The target is a bacterial YbjN domain-containing protein: MALIESTRVHRISPLDVVERMAAGNNWPFERAGEDEIGLVVTGRWTNYQVSFTWMNEIETLHLACAFDMKVPEPRLADVQKLIAMINEQMWIGHFDVWTQNGVIMFRHALVLAGGVAASGRQCEAVLATALDSCERYFPAGEA

Our starting binder is a nanobody: QVQLQESGGGLVQPGGSLRLSCAASGTTFRGNLNGWYRQAPGKERELVASIITILLKDYAESVEGRFTISRDNVKNTLYLQMNSLKPEDTAMYYCRDHNRNSWGQGTQVTVSS

The site is mostly strands, with an acidic patch (target E30, D35, E36), hydrophobic side chains (target W98, M105) and loops carrying target K70, Q100 and N101. The nanobody meets it chiefly through CDR2. Numbering runs sequentially along each chain, without an antibody scheme. All structures and binding outcomes here are predicted, and none is measured. Each candidate is built on, and compared with, the best design so far, the reference. Mutations are always in the binder.

We begin with L55P, replacing a CDR2 leucine that rests against target G38, L39 and Q49. The candidate underperforms in silico. No reliable binding arrangement emerges, perhaps because proline constrains the backbone and removes its amide hydrogen.

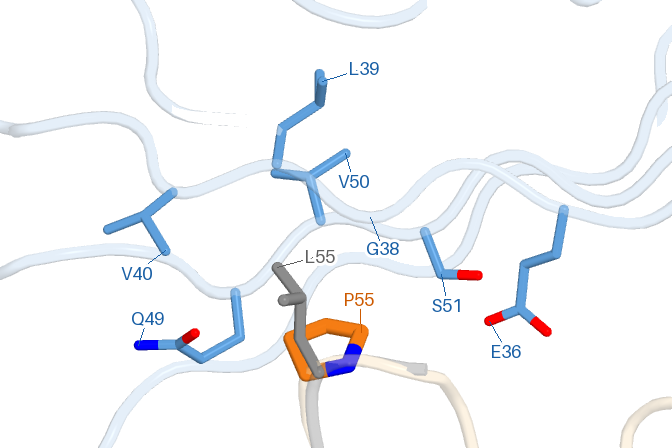
L55P, with the old side chain gray, the new one orange, and target residues including G38, L39 and Q49 blue. Throughout, dashed lines are the polar contacts of just the one model drawn; the text counts only contacts that most of the models share.

K57Y changes a CDR2 lysine with no consistent target contact. Computed binding goes down. The nanobody's placement becomes uncertain, and the contacts do not explain why.

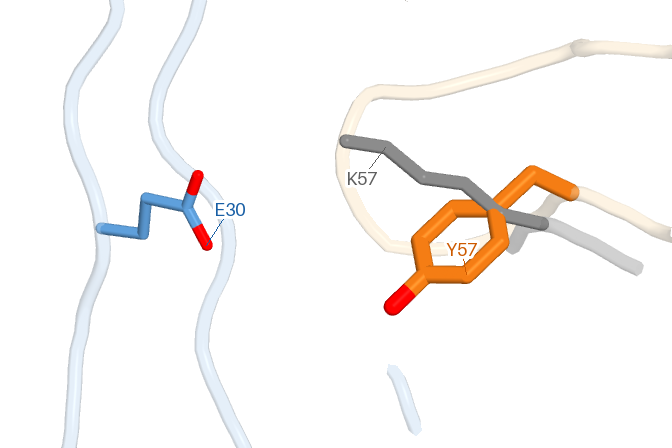
K57Y, shown with target E30.

L55K returns to the leucine lying against target G38, L39 and Q49. The modelled interface improves, and this becomes the reference. Lysine keeps those neighbors, adds target V50 and S51, and forms a salt bridge with target E30. Its long hydrocarbon stem probably stands in for leucine while its charged tip complements the acid. Hydrogen bonds also appear from binder T53 to target S51 and from binder S50 to target Q100.

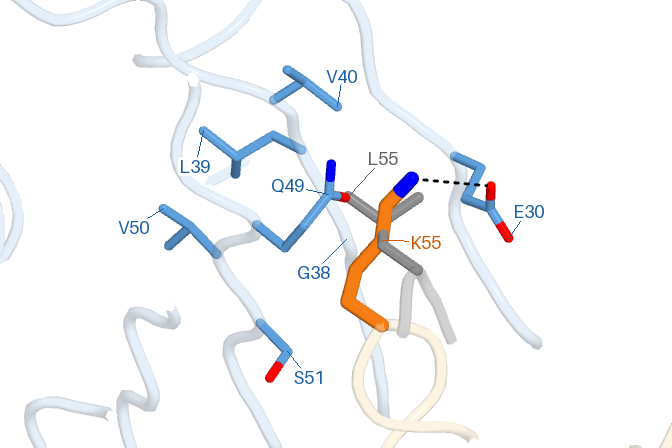
L55K among target E30, G38, Q49 and S51.

Next is D58Q. This CDR2 aspartate pairs with target K70, hydrogen-bonds to target Q100 and touches target W98 and N101. The candidate is inferior by the score. Glutamine retains only target N101, and binder K55 loses some packing, suggesting that the short acid helps seat the loop.

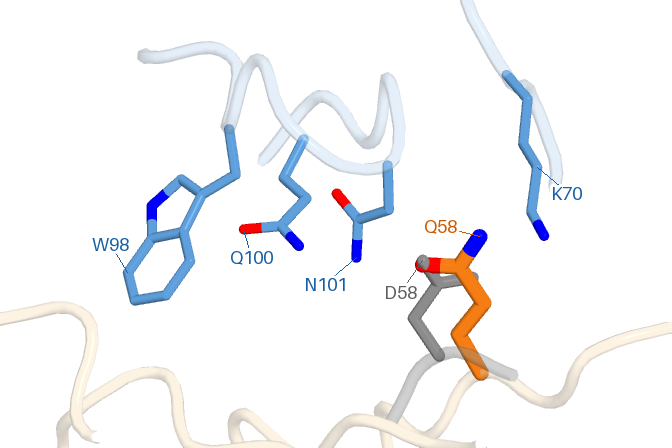
D58Q with target K70, W98, Q100 and N101.

Now T53S, K55I and D58T come together, altering residues that engage target S51, E30 and K70, respectively. Binding is predicted to be weaker. Serine only grazes the target, and although isoleucine and threonine keep some packing, both salt bridges vanish. Any of these losses could contribute.

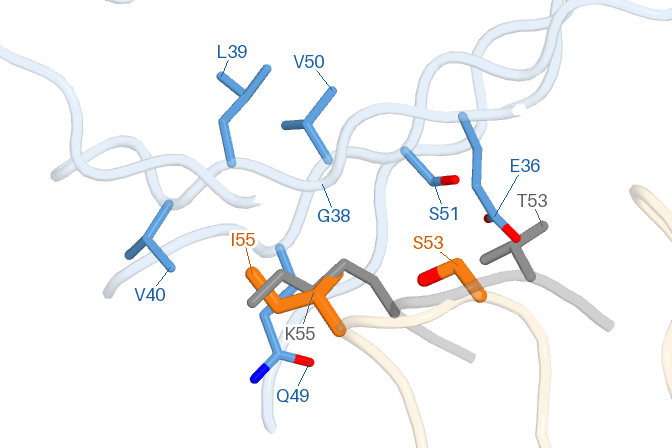
K55I and T53S with target E36, G38, Q49 and S51.

The next candidate combines R30G, I54V and K55L. The CDR1 arginine pairs with target D35 and E57, the CDR2 isoleucine lies against target E30, A32 and E36 through G38, and the lysine pairs with target E30. Computed binding drops sharply. With no dependable model of the complex, we cannot apportion blame.

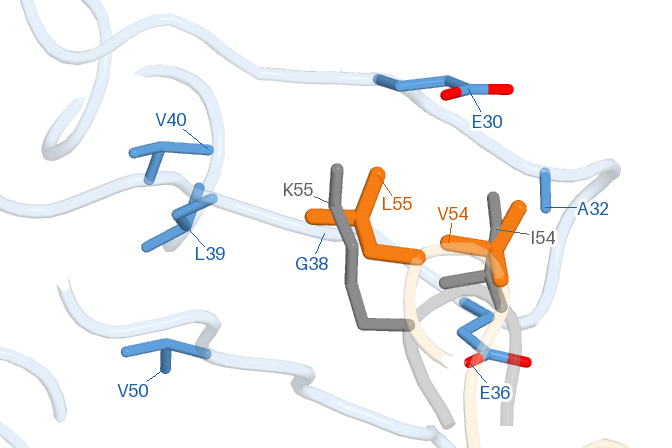
K55L and I54V with target E30, A32, E36 and G38.

Take I54V alone, trimming the isoleucine that touches target E30, A32 and E36 through G38. It underperforms badly in silico. Valine keeps a backbone hydrogen bond to target E36 but no longer reaches target I37 or G38, and binder K55 loses target V50 and S51. In this background, the missing carbon seems to loosen the neighboring packing too.

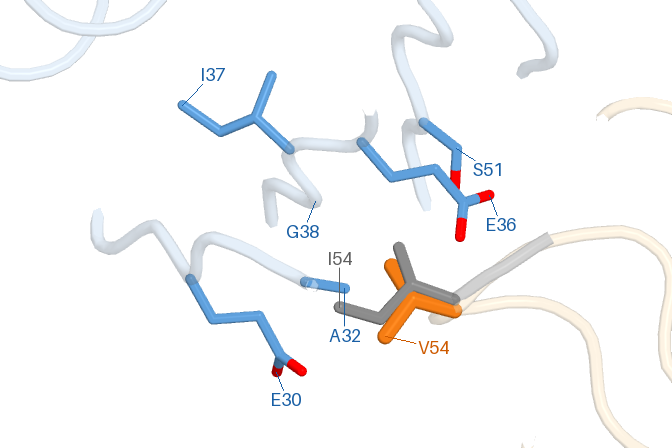
I54V with target A32, E36, I37 and G38.

R30G by itself removes the arginine bridging to target D35 and E57. Computed binding is essentially unchanged, so the reference stays. Glycine merely brushes target M55, and binder D58 loses its salt bridge to target K70. Apparently, not every charge pair is indispensable.

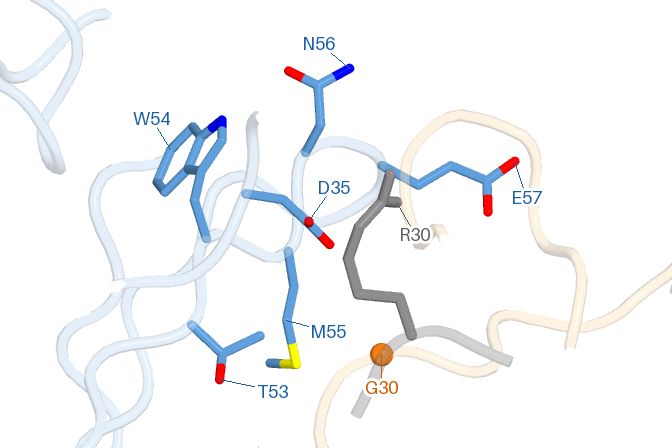
R30G with target D35, M55 and E57.

I54Y puts an aromatic ring where isoleucine meets target A32, E36 and their neighbors. The candidate is far inferior by the score. It finds no convincing placement, plausibly because tyrosine is too bulky to lie against these strands.

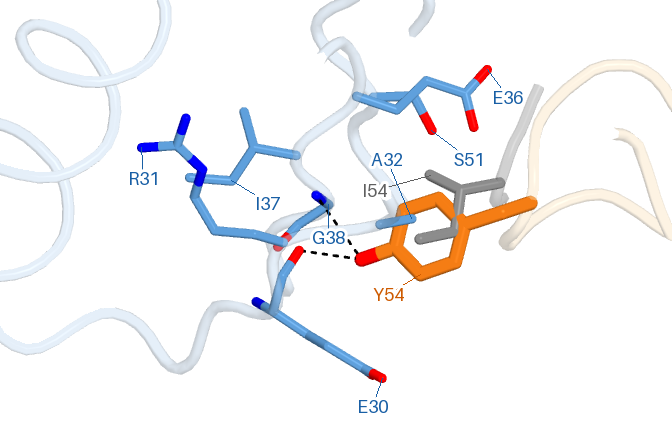
I54Y with target E30, A32, E36 and G38.

Consider I54V, K55L and D58E, at positions whose target partners include I37, E30 and K70, respectively. The modelled interface deteriorates greatly. Glutamate preserves the bridge to target K70, but leucine cannot pair with target E30, and valine covers less surface. Since I54V alone is already costly, we cannot judge the glutamate.

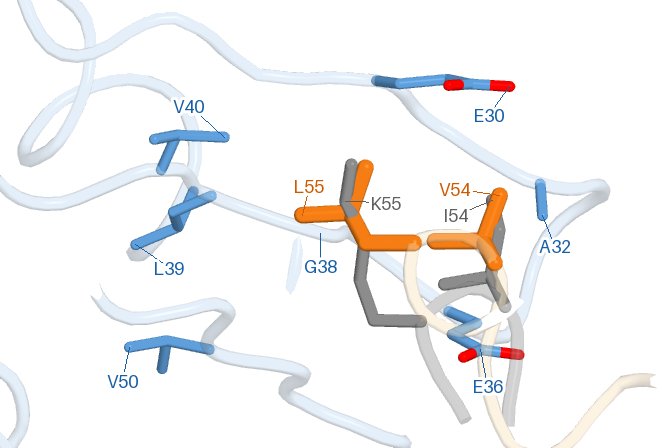
K55L and I54V with target E30, A32, G38 and L39.

T53P, K55A and L56F rework the middle of CDR2, where the old residues contact target S51, E30 and M105, respectively. This candidate is predicted to bind much more weakly. No trustworthy complex results; backbone restriction, lost charge and added bulk are all possible causes.

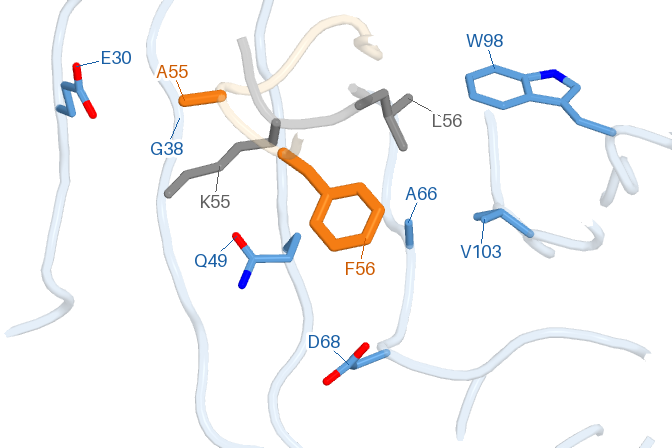
K55A and L56F with target E30, Q49, A66 and W98.

R30T, S50T and I52T replace the arginine paired with target D35 and E57, the serine bonded to target Q100, and the CDR2 isoleucine against target W98. Computed binding falls steeply. The binding geometry is unresolved. Because the arginine can give way to glycine, suspicion leans toward the CDR2 mutations, though neither is isolated.

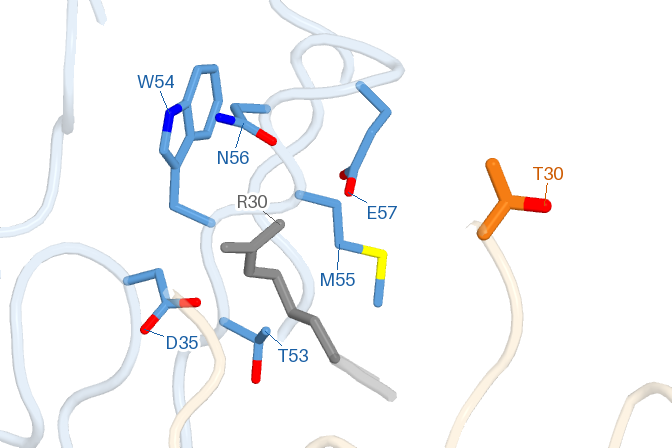
R30T laid onto the earlier design's pose, with target D35, T53 and E57.

D58M exchanges the aspartate that engages target K70 and Q100 for a hydrophobic side chain. The result is inferior by the score. Methionine touches target W98, Q100 and N101 without the aspartate's polar bonds, and binder K55 loses its salt bridge. As with glutamine, the disturbance appears to spread along CDR2.

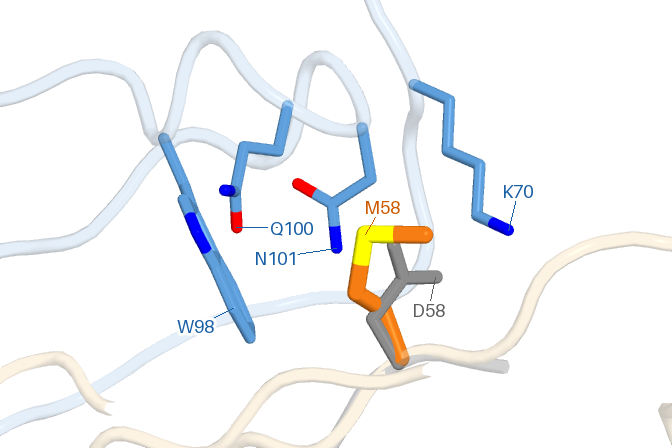
D58M with target K70, W98, Q100 and N101.

Then come G31E, S50Y and L56I. The CDR1 glycine skims target M55, the serine bonds to target Q100, and the leucine leans on target M105. The modelled interface deteriorates. Glutamate gains hydrogen bonds to target T53 and H62, and isoleucine touches target A66 and M105, but tyrosine trades the serine's bond for contact with target N101. Packing lost elsewhere may help outweigh the gains.

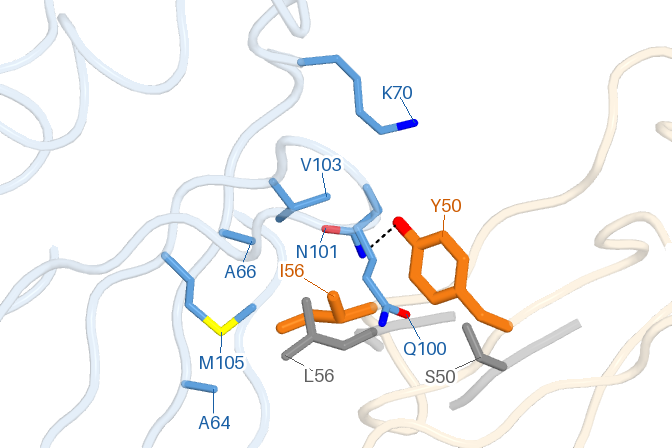
L56I and S50Y with target A66, Q100, N101 and M105.

G31L, I54V and H98F span all three CDRs. The glycine skims target M55, the isoleucine lies along target E36 through G38, and the CDR3 histidine has no stable partner. This candidate outperforms the reference in silico and replaces it. Leucine reaches target H62, phenylalanine meets target Q100, and valine again lacks target I37 and G38. Given valine's cost alone, the new hydrophobic packing from one or both companions probably compensates.

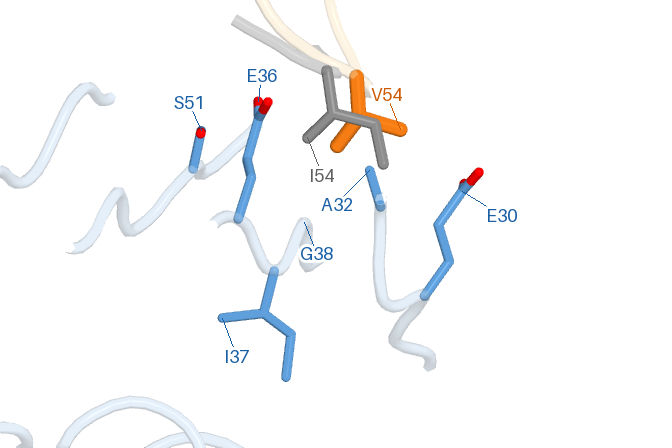
I54V with target E30, A32, E36 and I37.

On that reference, L33N replaces a CDR1 leucine touching target W98 and Q100. Predicted binding is far weaker. The nanobody has no well-defined placement, suggesting that this background depends on leucine's packing.

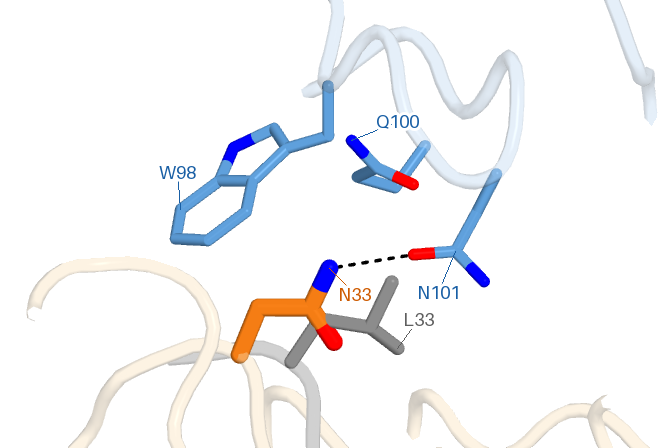
L33N with target W98, Q100 and N101.

R30Q, N32H and L33N change CDR1 together. The arginine pairs with target E57 and touches target T53 and M55, the asparagine grazes target W98, and the leucine contacts target W98 and Q100. Computed binding goes up, and all three mutations are kept. Glutamine retains the packing and hydrogen-bonds to target D35 and the backbone of target W54. Histidine has no persistent contact, while the new asparagine rests on target W98. The glutamine's bonds may anchor the loop enough to accommodate L33N, but no candidate separates their effect from the histidine's.

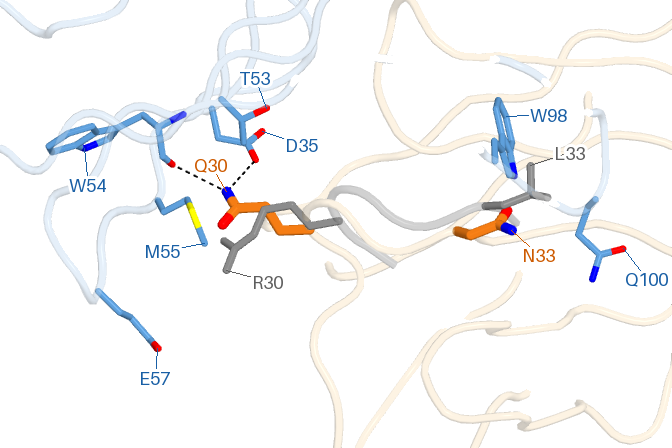
R30Q and L33N with target D35, W54, M55 and W98.

That candidate is the best overall, far superior to the start by the score, with a confidently predicted interface. It carries R30Q, G31L, N32H, L33N, I54V, L55K and H98F: QVQLQESGGGLVQPGGSLRLSCAASGTTFQLHNNGWYRQAPGKERELVASIITVKLKDYAESVEGRFTISRDNVKNTLYLQMNSLKPEDTAMYYCRDFNRNSWGQGTQVTVSS

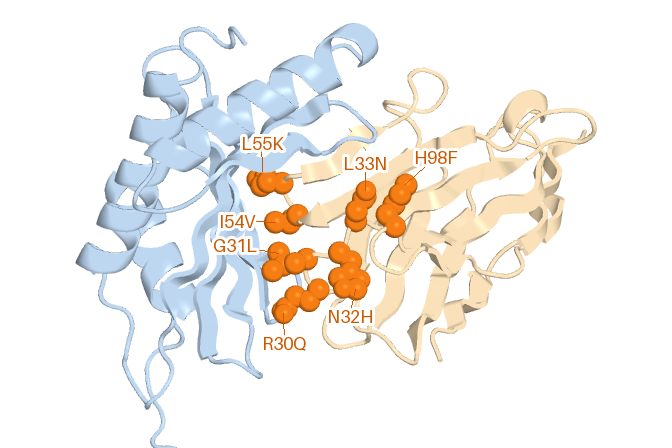
The final complex, target pale blue and binder pale orange, with side chains that differ from the start as orange spheres.

So what does this target want? In CDR2, the predictions favor lysine at binder 55, lying across the strands and pairing with target E30, and aspartate at binder 58, beside target K70 and N101. They favor a branched aliphatic residue at binder 54: isoleucine, or valine when accompanied by binder L31 and F98, which contact target H62 and Q100. Binder I52 and L56 supply hydrophobic contact with target W98 and M105, while binder T53 hydrogen-bonds to target S51. In CDR1, binder Q30, H32 and N33 are favored as a set, with glutamine providing the hydrogen bonds.

The predictions argue against proline at binder 55, tyrosine at binder 54 or 57, and the neutral replacements tried at binder 58. They also discourage making I54V or L33N alone, since each succeeds here only in company.